Side-chain edits in a nanobody designed against a DUF2237 domain-containing protein

Target, a DUF2237 domain-containing protein: MTDDLEDRNVYGTELEPCSTDPMTGFLRDGCCRRVEGDRGRHEICAVMTEEFLRFSRAQGNDLVTPRPEFEFPGLEPGDRWCLCVARWLEAVEADSAPPVVLEATHEAVLRDVEPDLLRDHEHEGRVDSGSGTEE

Starting nanobody, numbered sequentially rather than by an antibody scheme: QVQLVETGGGSVQAGDSLTLSCAASERISDFAGLGWYRQVPGKEREPVAALIVFVDRTNYADSVEGRFTISRDNAKNTMYLRMSSLKPEDTAVYYCAAVDPGGDSYNNFYWGQGTQVTVSS

A model of the two together, with the target as the first chain:
């Protein structure tokens, strides 16, 4: 778990944090890590949209209602969240998938998701990629 | 189908202790969260205690902090709520809950049938 060499993003570089406000990640550490025992595979850093939140709620994945007792704050459009791979793919099938932040999305996703599909949904963030990198 | 069954409810006096049990039909270590909720007629079900399973972290409603303790026994597939220093305001139907491991949110619950706790002054 503490071995930094094991957490890489889909570009093969160091996995960047997805969000600490809201605090996300299966381990509640802000990162979309691959974790043994995480059946949902909370490995995709997605940027919430109103459309996705509505769609996902209708599919039984209510991301809007807060559950502070489980440290789940309820999400609003614009929030970043480590989504389950299957929930993201479900949304892709329905043409409702939120954009993804690839620098914060774990490379393990590539076992199940084609790179081109991820790239087609890459969050547009020319300046806001945080490193000053151009997109 | 996941089944949760509460036991241990009853009538007690203010100041007494009571422990609720919730037996699960599946391994409780497999859920994303475990919790106890309570409901007074005419009001919405409210959280009492919660356990975030993988990080083994507990949270409590302000009204019960320091008096109630959620715990579990993975070998018995059972979670518990130990309630001490009970007050008449704790009178409610208590429900155990488990959160489906396959989702992103903590809103996909399996619920028990509930057990009544009545605290007389």
């Amino acid at each position: 778990m503490t071995d930094d060499l094991e957490d890489r993003n889909v570009y093969g570089t160091e996995l960047e944090p997805c969000s600490t406000d809201p605090m996300t990640g299966f381990l509640r550490d802000g990162c979309c890590r691959r974790v043994e025992g995480d059946r949902g595979r909370h490995e995709i850093c997605a940027v919430m949209t109103e459309e996705f939140l509505r769609f996902s709620r209708a599919q039984g994945n209510d991301l809007v209602t807060p559950r502070p007792e489980f440290e789940f704050p309820g999400l609003e459009p614009g929030d970043r969240w480590c989504l389950c791979v299957a929930r993201w793919l479900e949304a892709v099938e329905a043409d409702s998938a939120p954009p993804v932040v690839l620098e914060a999305t774990h490379e393990a996703v590539l076992r199940d998701v084609e790179p081109d599909l991820l790239r087609d949904h890459e969050h547009e963030g020319r300046v806001d990629s945080g490193s000053g990198t151009e997109e | 189908q996941v089944q949760l069954v509460e036991t241990g409810g009853g009538s007690v006096q203010a100041g007494d202790s009571l422990t609720l049990s919730c037996a699960a039909s599946e391994r409780i270590s497999d859920f994303a969260g475990l919790g106890w909720y309570r409901q007074v007629p005419g009001k919405e079900r409210e959280p009492v205690a919660a356990l975030i399973v993988f990080v083994d972290r507990t949270n409590y409603a302000d009204s019960v902090e320091g008096r109630f303790t959620i715990s579990r026994d993975n070998a018995k597939n059972t979670m518990y709520l130990r309630m001490s220093s009970l007050k008449p305001e704790d009178t409610a139907v208590y429900y155990c809950a488990a959160v489906d491991p396959g989702g992103d949110s903590y809103n996909n619950f399996y619920w028990g049938q509930g057990t009544q706790v009545t605290v007389s002054s």

Every structure and effect described here was predicted, and none rests on measured binding.

The first variant combined A32K, G102Y and N108D, and modelled binding rose. In CDR3, Y102 lay against target R39, where glycine had offered no side chain. K32 in CDR1 brushed target F26 and H42, whereas alanine had made no steady contact, and position 108 remained marginally in touch with target G60. No edit could be credited alone, and all three entered the running best.

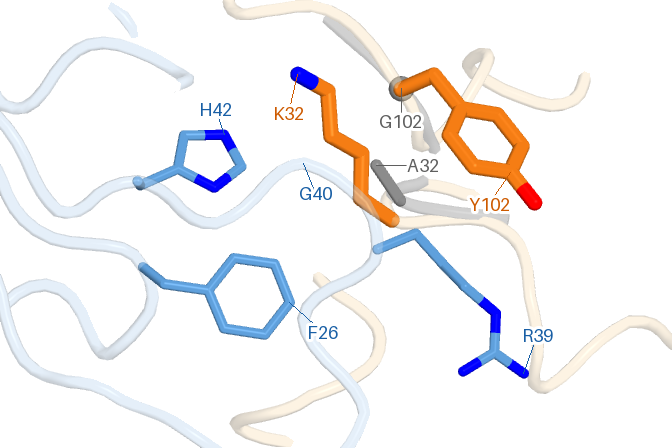
G102Y and A32K near target F26, R39, G40 and H42, with old side chains gray, new ones orange and target residues blue. Only one of the repeated predictions is pictured each time, with dashes for its possible hydrogen bonds; the text counts only contacts that most of the models share.

With A50L in CDR2, engagement with the target was predicted to be severely impaired. Leucine met the same target residues as alanine, E69 and F70, but binder N59 no longer rested against E69. The larger side chain probably crowded an already close fit, so alanine was kept.

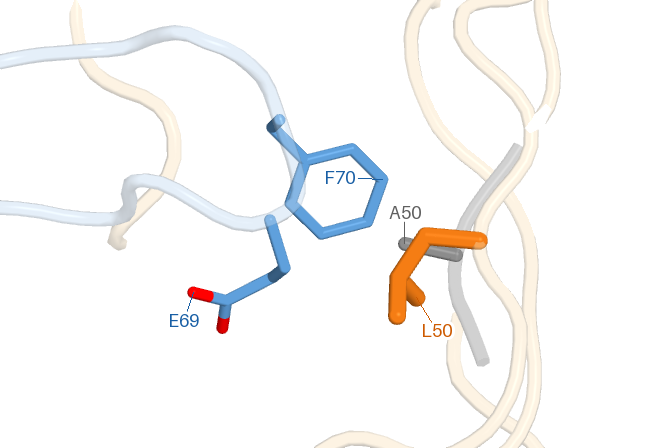
A50L beside target E69 and F70.

The computed consequence of D104S in CDR3 was strengthened binding. Serine gave up aspartate's packing against target N61, L63 and C84, but kept L83 and the hydrogen bonds to N61 and C84 that involved a backbone. Its own backbone gained a bond to target W81, and binder K32 now bonded to target H42. A small, neutral residue may have been easier to bury here than a carboxylate. This variant became the running best.

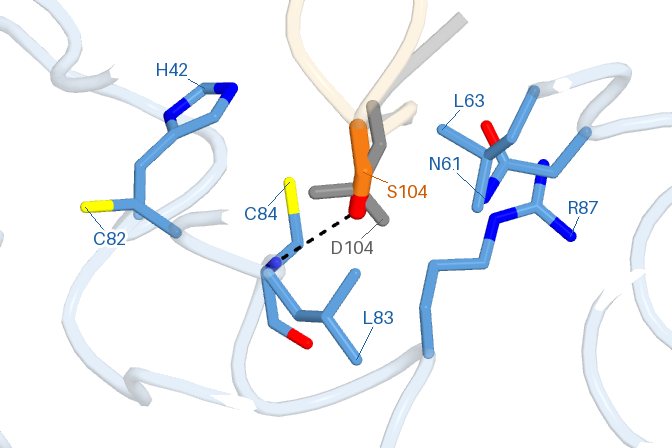
D104S among target N61, L63, L83 and C84.

Predicted binding after G33Y in CDR1 was much weaker. Glycine had only grazed target F70, while tyrosine packed against it and hydrogen-bonded to target R28. However, binder P101 and G103 lost their backbone bonds to target G40 and H42, suggesting that the ring displaced CDR3. The edit was dropped.

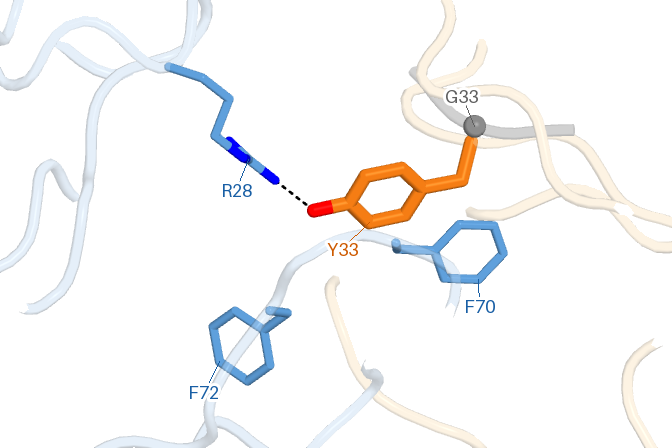
G33Y with target R28, F70 and F72.

Y106W was tried in CDR3, and modelled binding held steady. Tryptophan retained tyrosine's contacts with target R28, F70 and F72, but lost the hydrogen bond to R28 and the packing against R67. Either aromatic ring appeared adequate, and tyrosine stayed.

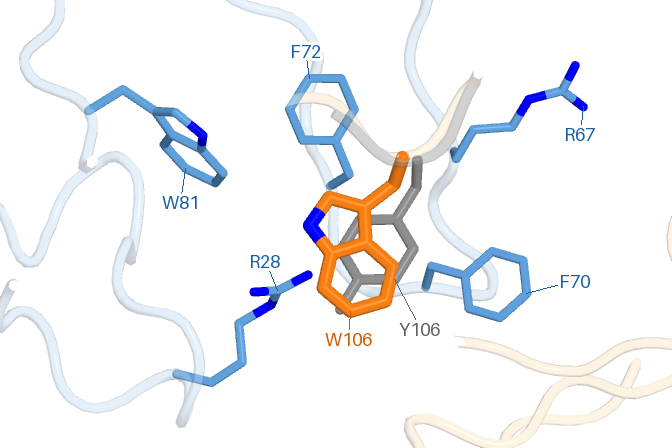
Y106W among target R28, R67, F70 and F72.

When the binder took on F54A in CDR2, its predicted engagement was enhanced. Phenylalanine had touched target F26 and G37, and alanine kept only F26. The contacts did not explain the gain, although the ring was evidently dispensable. The edit joined the running best.

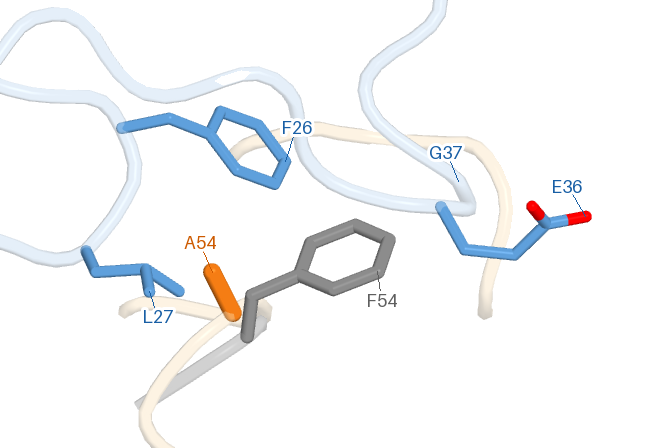
F54A near target F26, L27 and G37.

The expected consequence of P101A in CDR3 was preserved binding. Proline had leaned on target R39 and made a backbone hydrogen bond with G40, whereas alanine only skimmed that loop. A new bond from the backbone of binder Y102 to target R87 may have compensated. Proline was retained.

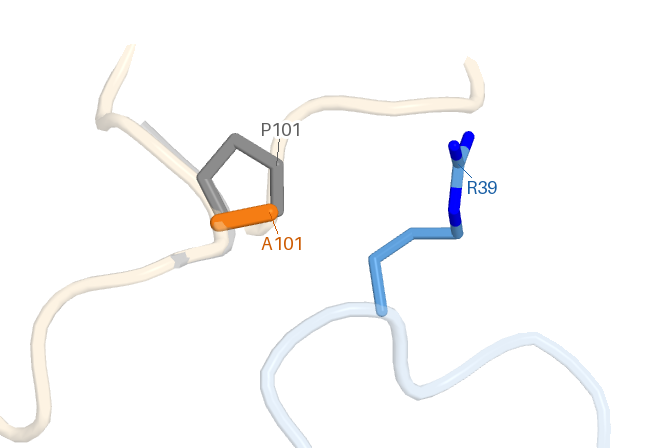
P101A beside target R39.

Binding after Y106R was computed to be weaker. Arginine abandoned tyrosine's contacts with target R28, R67, F70 and F72 and merely brushed G60, while the binder's backbone bonds to target G40 and H42 disappeared. Given that tryptophan had been tolerated, this site seemed to need a ring, and its arginines may have repelled another positive charge. The variant was set aside.

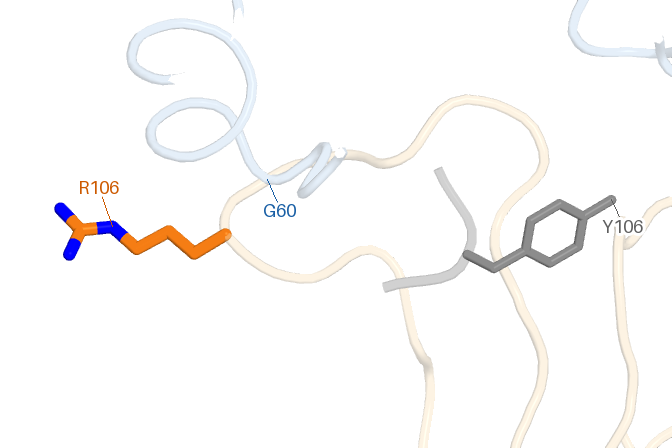
Y106R with target G60, the old binder laid onto the new pose.

R27W, G35I and N107Y were tried together, and modelled binding dropped sharply. W27 removed a like charge near target R39 but found no steady contact. I35 pressed against target E69 and F70, where glycine had scarcely reached F70. Y107 stayed against target D62 and R67 but lost asparagine's hydrogen bonds to both and to T65. Framework Y37 of the binder also lost its bond to target E69. Crowding and lost polar pairing were both plausible causes, but could not be separated. None of the edits was kept.

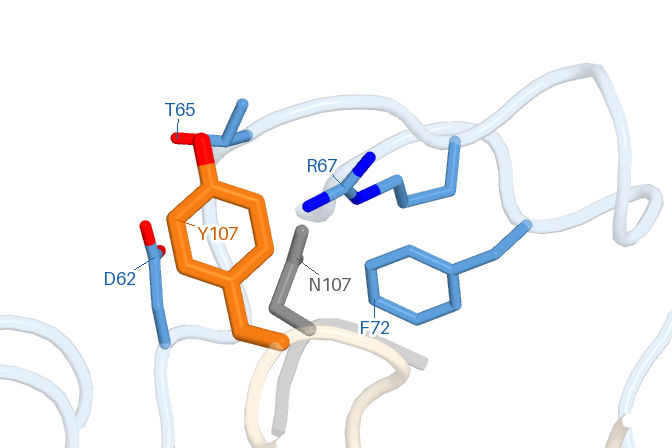
N107Y near target D62, T65 and R67.

With A50R, engagement was predicted to be greatly impaired. Arginine kept alanine's contacts, and added a salt bridge to target E71 and a hydrogen bond to the E69 backbone. Yet binder N59 lost its own bond to that backbone, and both it and Y37 lost packing against E69. As with leucine, bulk probably disturbed the neighbours, despite the complementary charge. Alanine again remained.

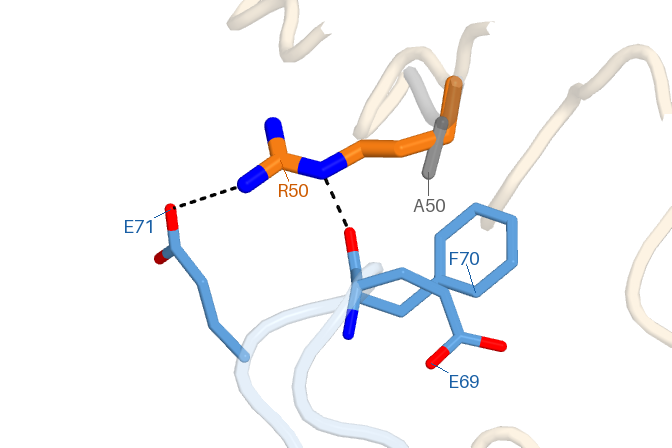
A50R with target E69, F70 and E71.

The modelled consequence of G33N was weakened binding. Asparagine made fuller contact with target F70 than glycine had, but the backbones of binder G103 and S104 lost their bonds to target H42 and W81. The penalty was smaller than with tyrosine, consistent with a position that had little room for a side chain. Glycine was kept.

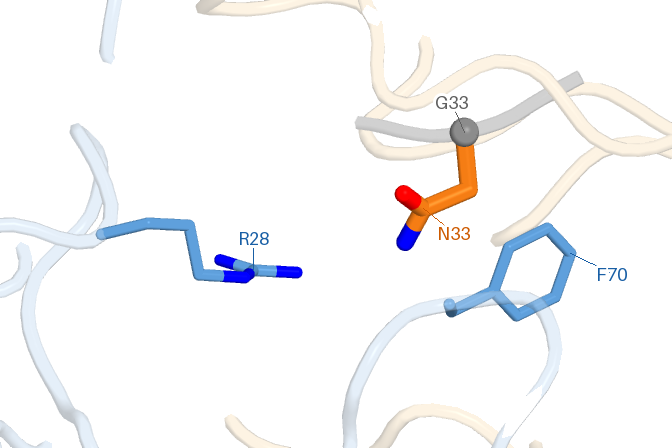
G33N beside target R28 and F70.

Predicted binding after D108E in CDR3 was about the same. Aspartate had hardly reached target G60 and R87, whereas the longer glutamate lay against G60 and N61 and bonded to the D62 backbone. Binder Y102 and S105 lost hydrogen bonds to target R39 and N61, perhaps cancelling the benefit. The edit was not adopted.

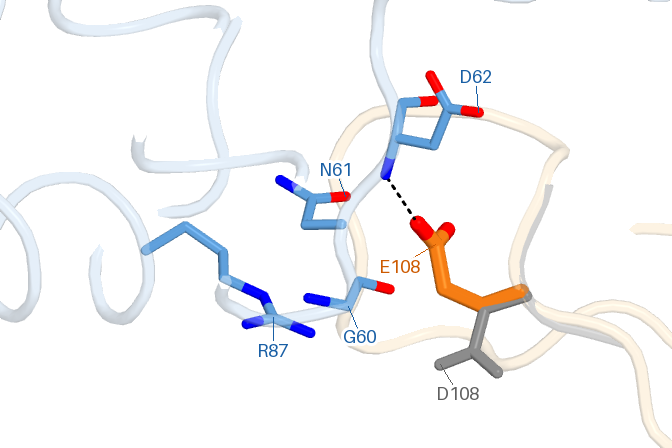
D108E near target G60, N61, D62 and R87.

The reversions K32A, Y102G and S104D were tried together, and modelled binding dropped. A32 lost the hydrogen bond to target H42, and G102 lost both bonding and packing with target R39. D104 regained broader packing but lacked the bond to target W81. This agreed with the earlier gains without apportioning them, and the running best stood.

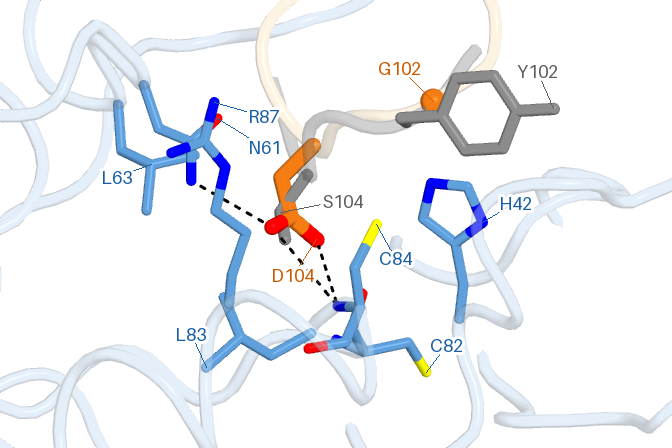
S104D and Y102G with target H42, N61, L83 and C84.

When the binder took on S105M in CDR3, its computed engagement was impaired. Methionine preserved serine's contacts with target L63 and F72 but none of its hydrogen bonds to N61 and the D62 backbone. A small polar residue seemed better suited to this loop than added hydrophobic bulk, and serine stayed.

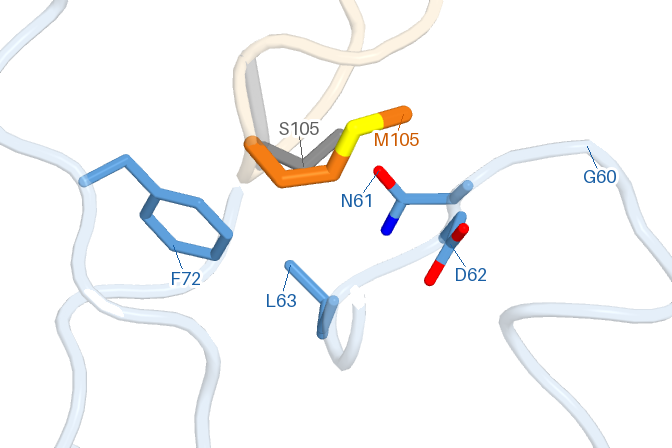
S105M among target N61, D62, L63 and F72.

The predicted consequence of Y102F was preserved binding. Phenylalanine lost tyrosine's hydrogen bond to target R39 but still lay against it, also touching G40 and bonding through its backbone to R87. The hydroxyl therefore appeared optional. Tyrosine remained in the running best.

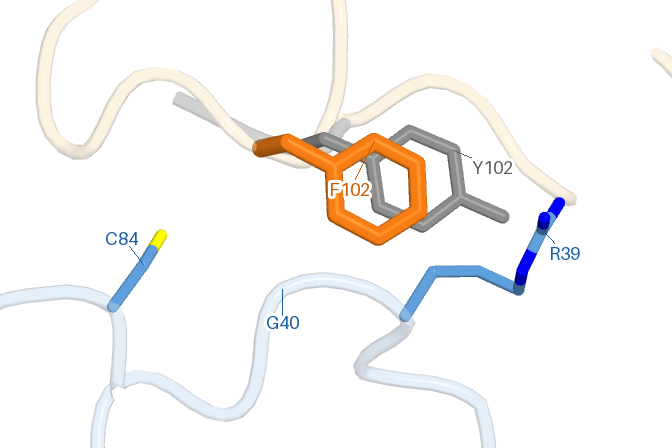
Y102F near target R39, G40 and C84.

Binding after F109L in CDR3 was expected to be about the same. Leucine kept phenylalanine's contact with target R67 but lost F70, which several other binder residues also covered, possibly explaining the tolerance. The edit was not carried forward.

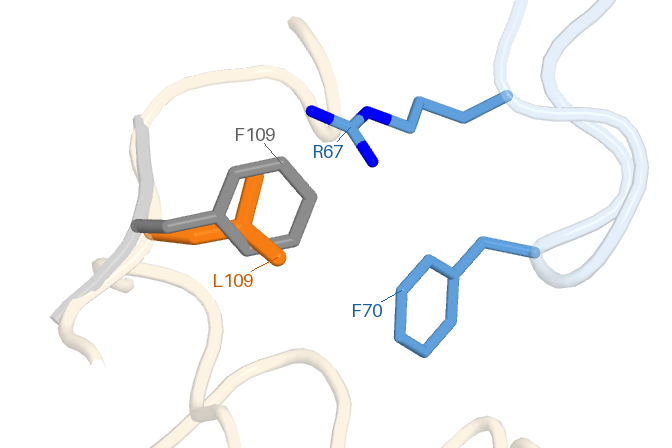
F109L beside target R67 and F70.

The best design overall carried A32K, F54A, G102Y, D104S and N108D. It had a confidently modelled interface and was predicted to bind far better than the starting nanobody.

Final design: QVQLVETGGGSVQAGDSLTLSCAASERISDFKGLGWYRQVPGKEREPVAALIVAVDRTNYADSVEGRFTISRDNAKNTMYLRMSSLKPEDTAVYYCAAVDPYGSSYNDFYWGQGTQVTVSS

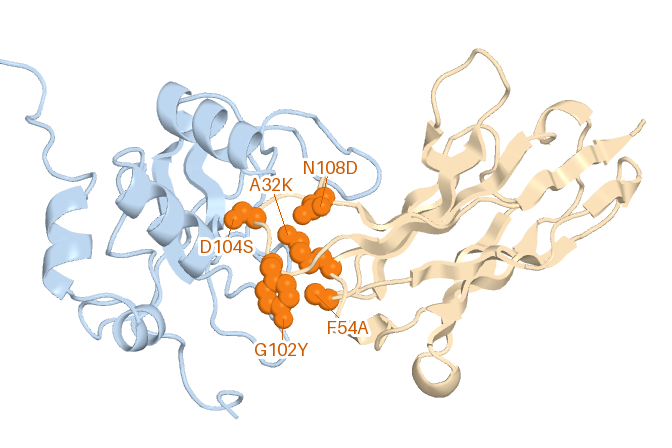
The final complex, with the target pale blue, the binder pale orange and side chains that differ from the start as orange spheres.

Taken together, the predictions favored a close fit around the target loop bearing R67, E69, F70, E71 and F72. On the binder, Y37 and N59 hydrogen-bonded to this loop and R57 supplied a salt bridge, while I52 and V99 covered F70, although these residues were never edited. Nearby, the models preferred glycine at binder position 33, alanine at 50 and an aromatic ring at 106.

Along target N61, D62 and W81 to C84, they favored small, neutral hydrogen-bonding residues, with serine at binder positions 104 and 105. A ring at 102 against target R39, lysine at 32 and asparagine at 107 were also part of the favored design, though none was compared alone with the starting or a contact-free alternative. Alanine was preferred to phenylalanine at 54, and positions 101, 108 and 109 tolerated the substitutions tried.

The predictions argued against enlarging binder positions 33 or 50, placing arginine at 106, returning a carboxylate to 104 or replacing the hydroxyl at 105 with hydrophobic bulk. New contacts, even a salt bridge, tended not to help when neighbouring residues lost their hold on the target.